# Pairing a minibinder with the loops of an acetyltransferase

A site made mostly of loops poses an awkward chemical problem. Its exposed backbone groups and charged side chains are already well served by water, so a binder must replace the hydrogen bonds it displaces while covering scattered nonpolar patches. The target here, a maltose acetyltransferase domain-containing protein from Aeromonas, offers such a site to a 63-residue minibinder. All structures and binding effects described come from computation, not experiment.

Target sequence: MEKVVRGAEWQKMVAGEPYDAGDPELKAARERCRRLYHTFNTCWQEKPARDALLHELLGGRGHECAINPPFFCDYGANIFVGENFYANVNCTILDVCEVHIGDNSVIGAGSVVTKDVPANVVAAGNPCRVLRAMTAEELEGVIQR

Starting binder: GDKVSVLLFPDDNGNLYIHIVLRKPSGHEYAINYIYDDAKNFTAEDIAEIIADGIRELEELAA

Backbone model:
Amino acid sequence: MEKVVRGAEWQKMVAGEPYDAGDPELKAARERCRRLYHTFNTCWQEKPARDALLHELLGGRGHECAINPPFFCDYGANIFVGENFYANVNCTILDVCEVHIGDNSVIGAGSVVTKDVPANVVAAGNPCRVLRAMTAEELEGVIQR
Amino acid sequence: GDKVSVLLFPDDNGNLYIHIVLRKPSGHEYAINYIYDDAKNFTAEDIAEIIADGIRELEELAA
């Protein structure tokens, strides 16, 4: 398997250092991200095609991943979601640094995610924050999807 | 001249997201991203200093 090799400006960006946002690698990655979420947001697809778009867009995902369009992000490649991830409509994930979201977590509508979200929580807001842990009944329903 | 944009997302729990972009007259952009989880007691002057320092670093990078 070929690993993605990231250049110096990508590494600086992810590390929170000053970086050249006009760098060709970064521009190409943002352009790719915009094409993918534009397609996801504007073209109705059957579930397999929708899942394939999310697989291509996100840096990592579990087997079950449900994102309700519209969805926006900086790169997509720096987003790592766990199993049974759910995001409601109008969510944005600002992944200039890596964002890891744990298993079974739910992101509420209209949220702006700026940092990691733990597993088994309901999170929402701008910026997104943990509102509460999911109940046993909620987790049973999410896991059985 | 140069233009600066700042994106700032605070909350009540000490989380603070700052994204600064310096845009040259040519259209070329330089950026820096700060993520804090301990900003509950940051003053307006603290935040202004963070932004000013970020701009200075971008100006040095762009030089």

The binder meets the site with three strands and a helix. Strand 3 forms backbone hydrogen bonds with target Y19, A21 and G22, and the helix covers target P18. Strands 1 and 2 reach a patch formed by target L94, V112, T114 and P127. Target residues are always labelled as such; all others, and all swaps, belong to the binder. Each variant is made from, and compared with, the best design so far.

## The face of the sheet

The variant H19M+I32N is predicted to bind worse than the start. H19 on strand 2 only grazes target Y19 and V96, while I32 on strand 3 rests against target E17 and P18. After the swaps, the binder cannot be placed reliably. A polar asparagine may be a poor partner for the proline ring, but its effect cannot be separated from the methionine's.

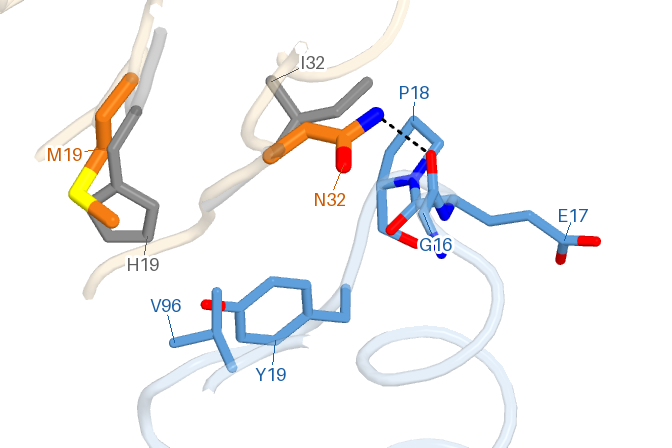
H19M+I32N near target G16 through Y19 and V96, with old side chains in gray, new ones in orange and target residues in blue. Each close-up shows one of several predicted models, with close polar atoms joined by dashes; the text follows the consensus of the predictions, so the two can differ.

P10A, on strand 1, is predicted to bind far better and becomes the best design so far. The proline brushes target P127; alanine lightly touches target N126 and P127, and N15 gains contact with target P127. These modest changes hardly explain so large a gain. The likelier cause is the backbone: proline lacks an amide hydrogen and restricts rotation, so replacing it may allow a more regular strand.

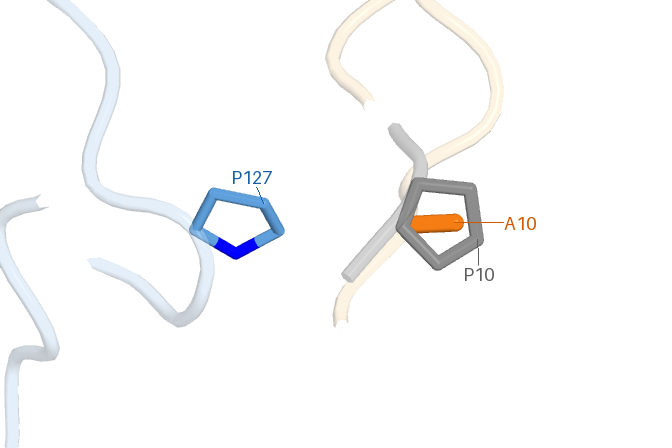
P10A beside target P127.

## Strand 3 and the target loop

With A31Y, the design is predicted to bind worse. A31 lies against target Y19 and shares a backbone hydrogen bond with it. Tyrosine keeps both interactions and reaches target A21, while N33 gains a hydrogen bond to target Y19. However, E29 loses its backbone bond to target G22, and E57 leaves target P18. The ring may buy local contact at the cost of alignment farther along.

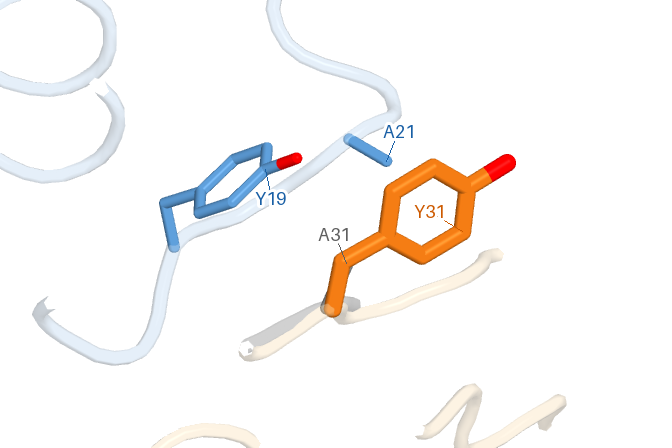
A31Y with target Y19 and A21.

I32Y+L61E is also predicted to bind worse. Tyrosine retains isoleucine's contacts and adds target G16. On the helix, position 61 gives up target P18 and Y19 for a salt bridge with target K12, close to the like charge of target E9. E57 again loses target P18. An exposed salt bridge may be poor compensation for lost nonpolar cover, though either swap could be responsible.

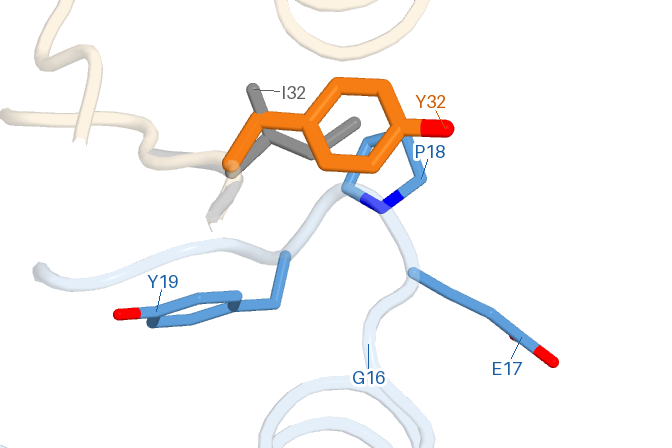
I32Y alongside target G16, E17, P18 and Y19.

For A31F, the prediction is worse binding. Like tyrosine, phenylalanine preserves the interactions with target Y19 and adds target A21. N33 bonds to target Y19 and D11 forms a salt bridge with target R129, yet E57 loses target P18. Since both rings fare worse than alanine, bulk is a likelier problem than tyrosine's hydroxyl.

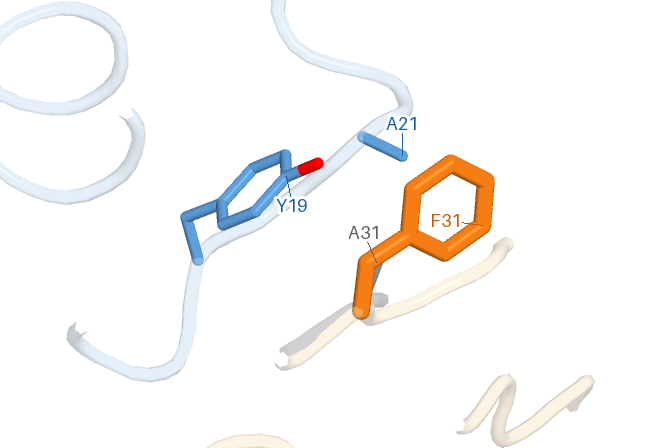
A31F next to target Y19 and A21.

I32L is predicted to bind about equally well, so isoleucine stays. Leucine meets the same target residues, E17 and P18. The two side chains match in size and are similarly nonpolar, and this spot seems indifferent to where they branch.

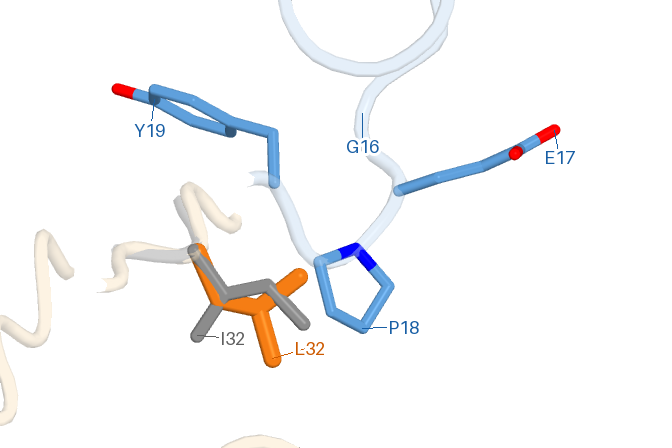
I32L with the target loop from G16 to Y19.

The pair H28F+I35E is predicted to bind far worse. At one end of strand 3, H28 hydrogen-bonds to target D20 and touches target G22; toward the other, I35 skims target C97, T114 and K115. The variant has no dependable modelled position. Phenylalanine cannot supply histidine's hydrogen bond, and glutamate is costly to strip of water, so either end could be at fault.

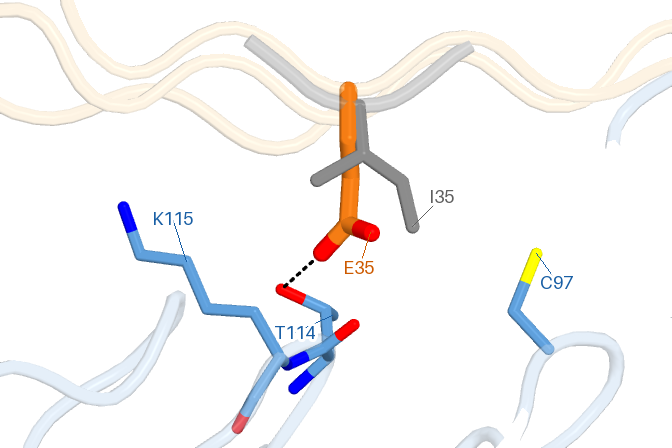
I35E near target C97, T114 and K115.

## The helix over target P18

Binding is predicted to be far worse with Y30F+L58E. Y30 on strand 3 lies against target D20, and L58 on the helix against target P18. No trustworthy complex emerges to show new contacts. One swap removes a hydroxyl, while the other puts a charge into a nonpolar contact. The second seems chemically harsher, but neither is tested alone.

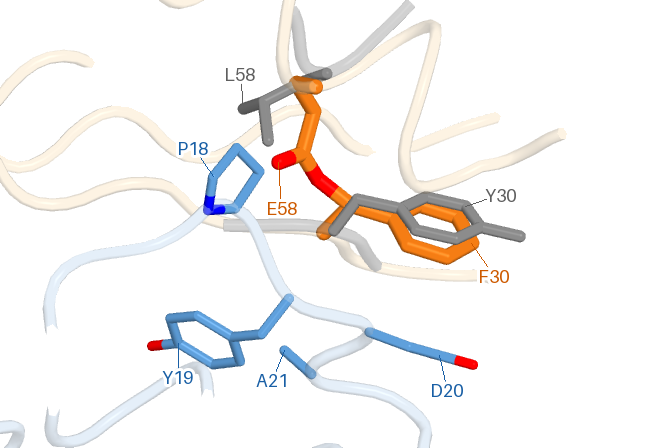
Y30F+L58E overlaid on the earlier design's pose, with target P18, Y19, D20 and A21.

E57N leaves predicted binding essentially unchanged and is not kept. Glutamate leans on target P18, whereas the shorter asparagine scarcely reaches it. This contact appears dispensable, which cautions against blaming its loss for the earlier results at position 31.

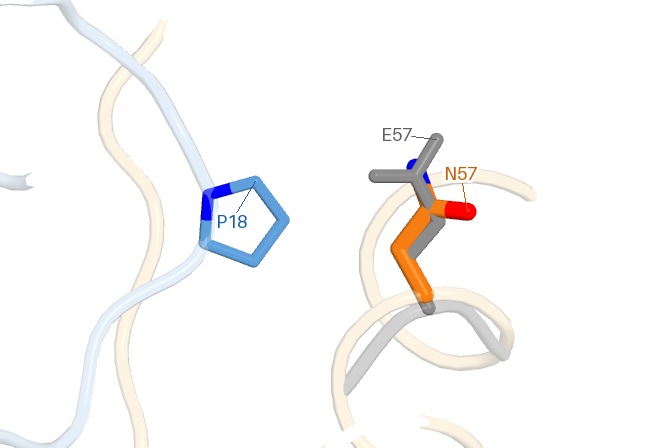
E57N beside target P18.

## The turn between strands 1 and 2

D11V+Y17S is predicted to bind far worse. D11 on strand 1 sits at the fringe of target P127 and R129, while Y17 on strand 2 covers target L94 and T114. The variant's placement is too uncertain to interpret. Serine probably leaves that patch uncovered, and valine removes a negative charge near the arginine; both losses may contribute.

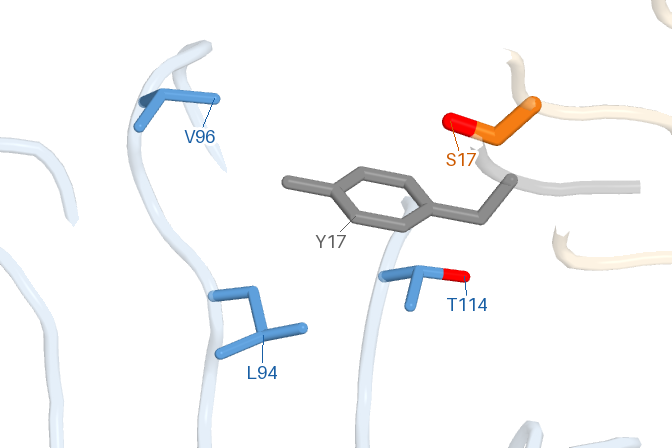
Y17S facing target L94, V96 and T114.

N13E+E57K is predicted to bind better, and both swaps join P10A in the best design so far. In the binder's loop, N13 hardly reaches target R129, but the longer glutamate settles against it, and D11 gains a salt bridge to that arginine. K57 maintains the helix contact with target P18. Extra negative charge near the arginine is a plausible benefit, although the lysine may share the credit.

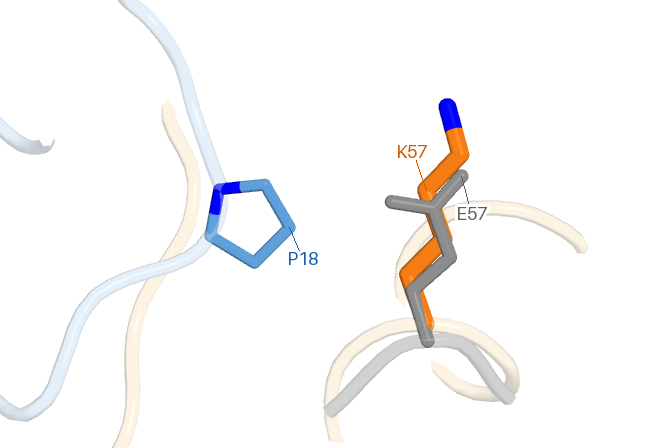
E57K with target P18.

The variant E13D+E29H is predicted to bind worse. Aspartate stays against target R129 and even adds a salt bridge. Histidine keeps position 29's backbone bonds to target A21 and G22 and gains packing against the former. The contacts do not explain this result, and show why an added interaction need not mean a better design.

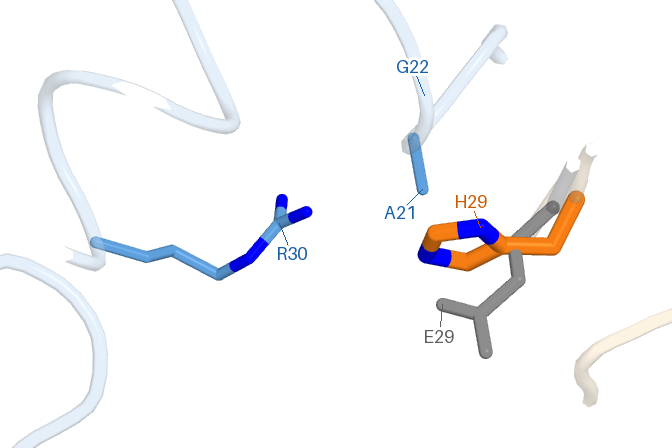
E29H near target A21, G22 and R30.

## The nonpolar patch and the middle of strand 3

With F9Y+A31P, predicted binding is far worse. F9 on strand 1 nestles among target L94, V112, N126 and P127, while A31 pairs with target Y19. The variant yields no reliable arrangement. Proline cannot donate a backbone hydrogen bond and may disrupt the pairing, while tyrosine brings a hydroxyl into largely nonpolar surroundings.

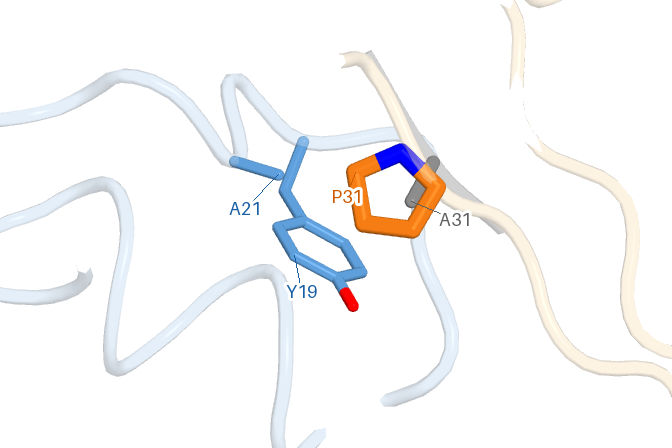
A31P superimposed on the earlier design's pose, with target Y19 and A21.

Y17H+A31G is likewise predicted to bind far worse. What becomes of the old contacts, from Y17 to target L94 and T114 and from A31 to target Y19, is unclear because the binder's position is uncertain. Histidine offers a smaller, more polar ring. Glycine removes alanine's methyl group and loosens the backbone, which could make an ordered strand more costly.

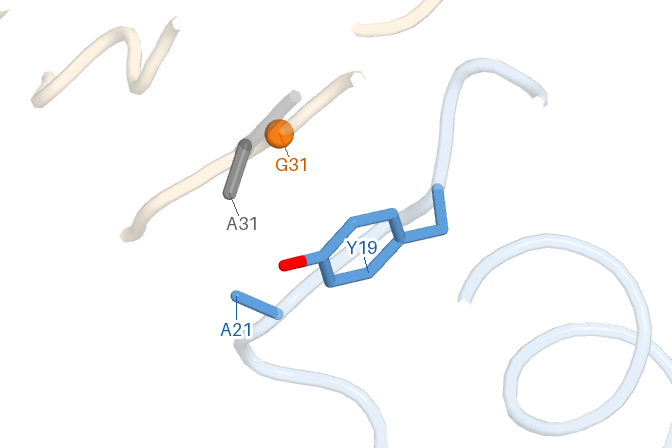
A31G beside target Y19 and A21.

For F9S+A31V, the prediction is again far worse binding. Serine trades phenylalanine's broad packing for hydrogen bonds to target N126, including its backbone. Valine retains alanine's interactions with target Y19, but I35 loses target C97. Hydrogen bonds that water could equally provide probably cannot repay the lost nonpolar burial, and valine's branching may add strain.

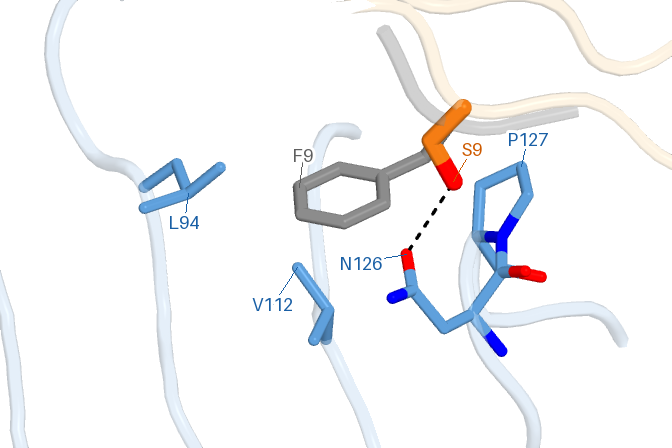
F9S among target L94, V112, N126 and P127.

A31M+I32F is predicted to bind far worse. Methionine keeps target Y19 and adds target A21, while phenylalanine keeps target P18 and exchanges target E17 for target G16. Y17 and N33 gain hydrogen bonds to target T114 and Y19, respectively, and Y34 reaches target G16. Across the sheet, however, F9 loses target L94, V112 and N126. Extra bulk on strand 3 may shift how the whole binder sits.

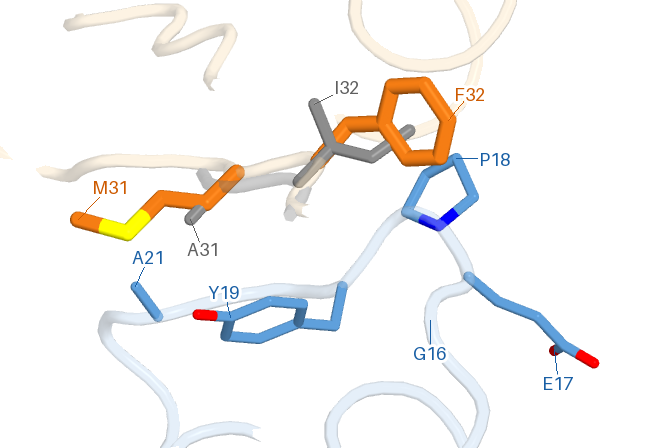
A31M+I32F along target G16 through Y19 and A21.

K3E+F9L is predicted to bind better, and both strand 1 swaps are kept. Position 3 has no lasting contact with the target as either lysine or glutamate. Leucine retains only target P127 from phenylalanine's partners, so the contacts do not account for the gain. Leucine may fit more easily, or the charge reversal may help indirectly.

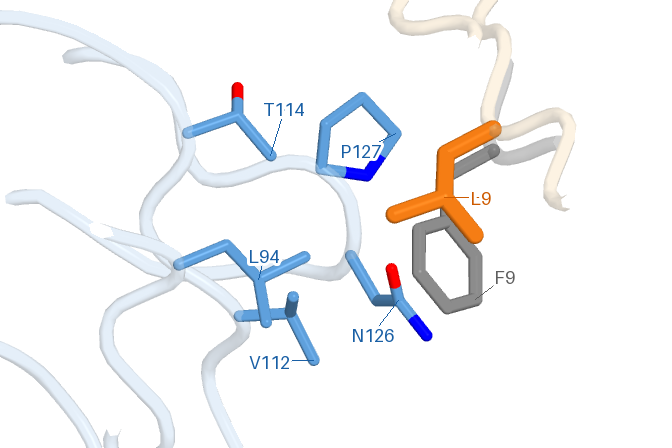
F9L with target L94, V112, T114, N126 and P127.

## The interface as a whole

The best design overall is K3E+F9L+P10A+N13E+E57K. It is predicted to bind far better than the start, with a confidently modelled interface.

Its sequence: GDEVSVLLLADDEGNLYIHIVLRKPSGHEYAINYIYDDAKNFTAEDIAEIIADGIRKLEELAA

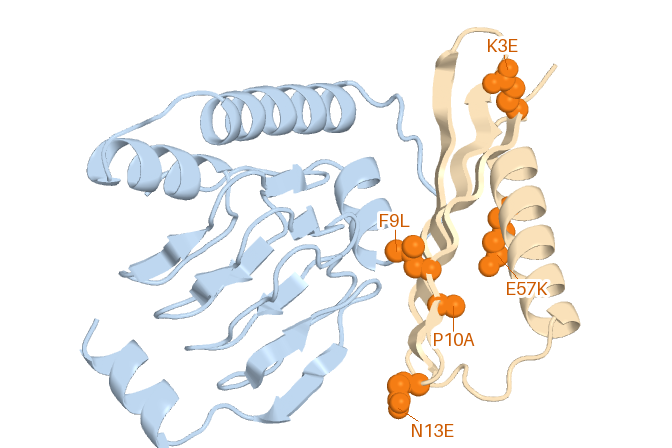
The whole complex, with the target in pale blue, the binder in pale orange and side chains that differ from the start as orange spheres.

The predictions favor a binder whose strand 3 pairs with target Y19, A21 and G22 through the backbone at positions 29 and 31. Alanine suits position 31, and isoleucine or leucine suits position 32. The clearest gain from a single swap comes from alanine in place of proline at position 10.

Paired swaps support the other preferences less directly: a hydrogen-bonding H28 and aromatic Y30 beside target D20, nonpolar I35 at target C97, and leucines 58 and 61 over target P18. Across the sheet, the favored design has Y17 on target L94 and T114, a nonpolar side chain at position 9 against target P127, and acidic residues at 11 and 13 near target R129.

The predictions argue against aromatic bulk at position 31 and, more tentatively, against proline or glycine there, charges at 35, 58 or 61, and small polar residues at 9 or 17. They favor keeping the backbone paired and the nonpolar patches covered over simply collecting more contacts.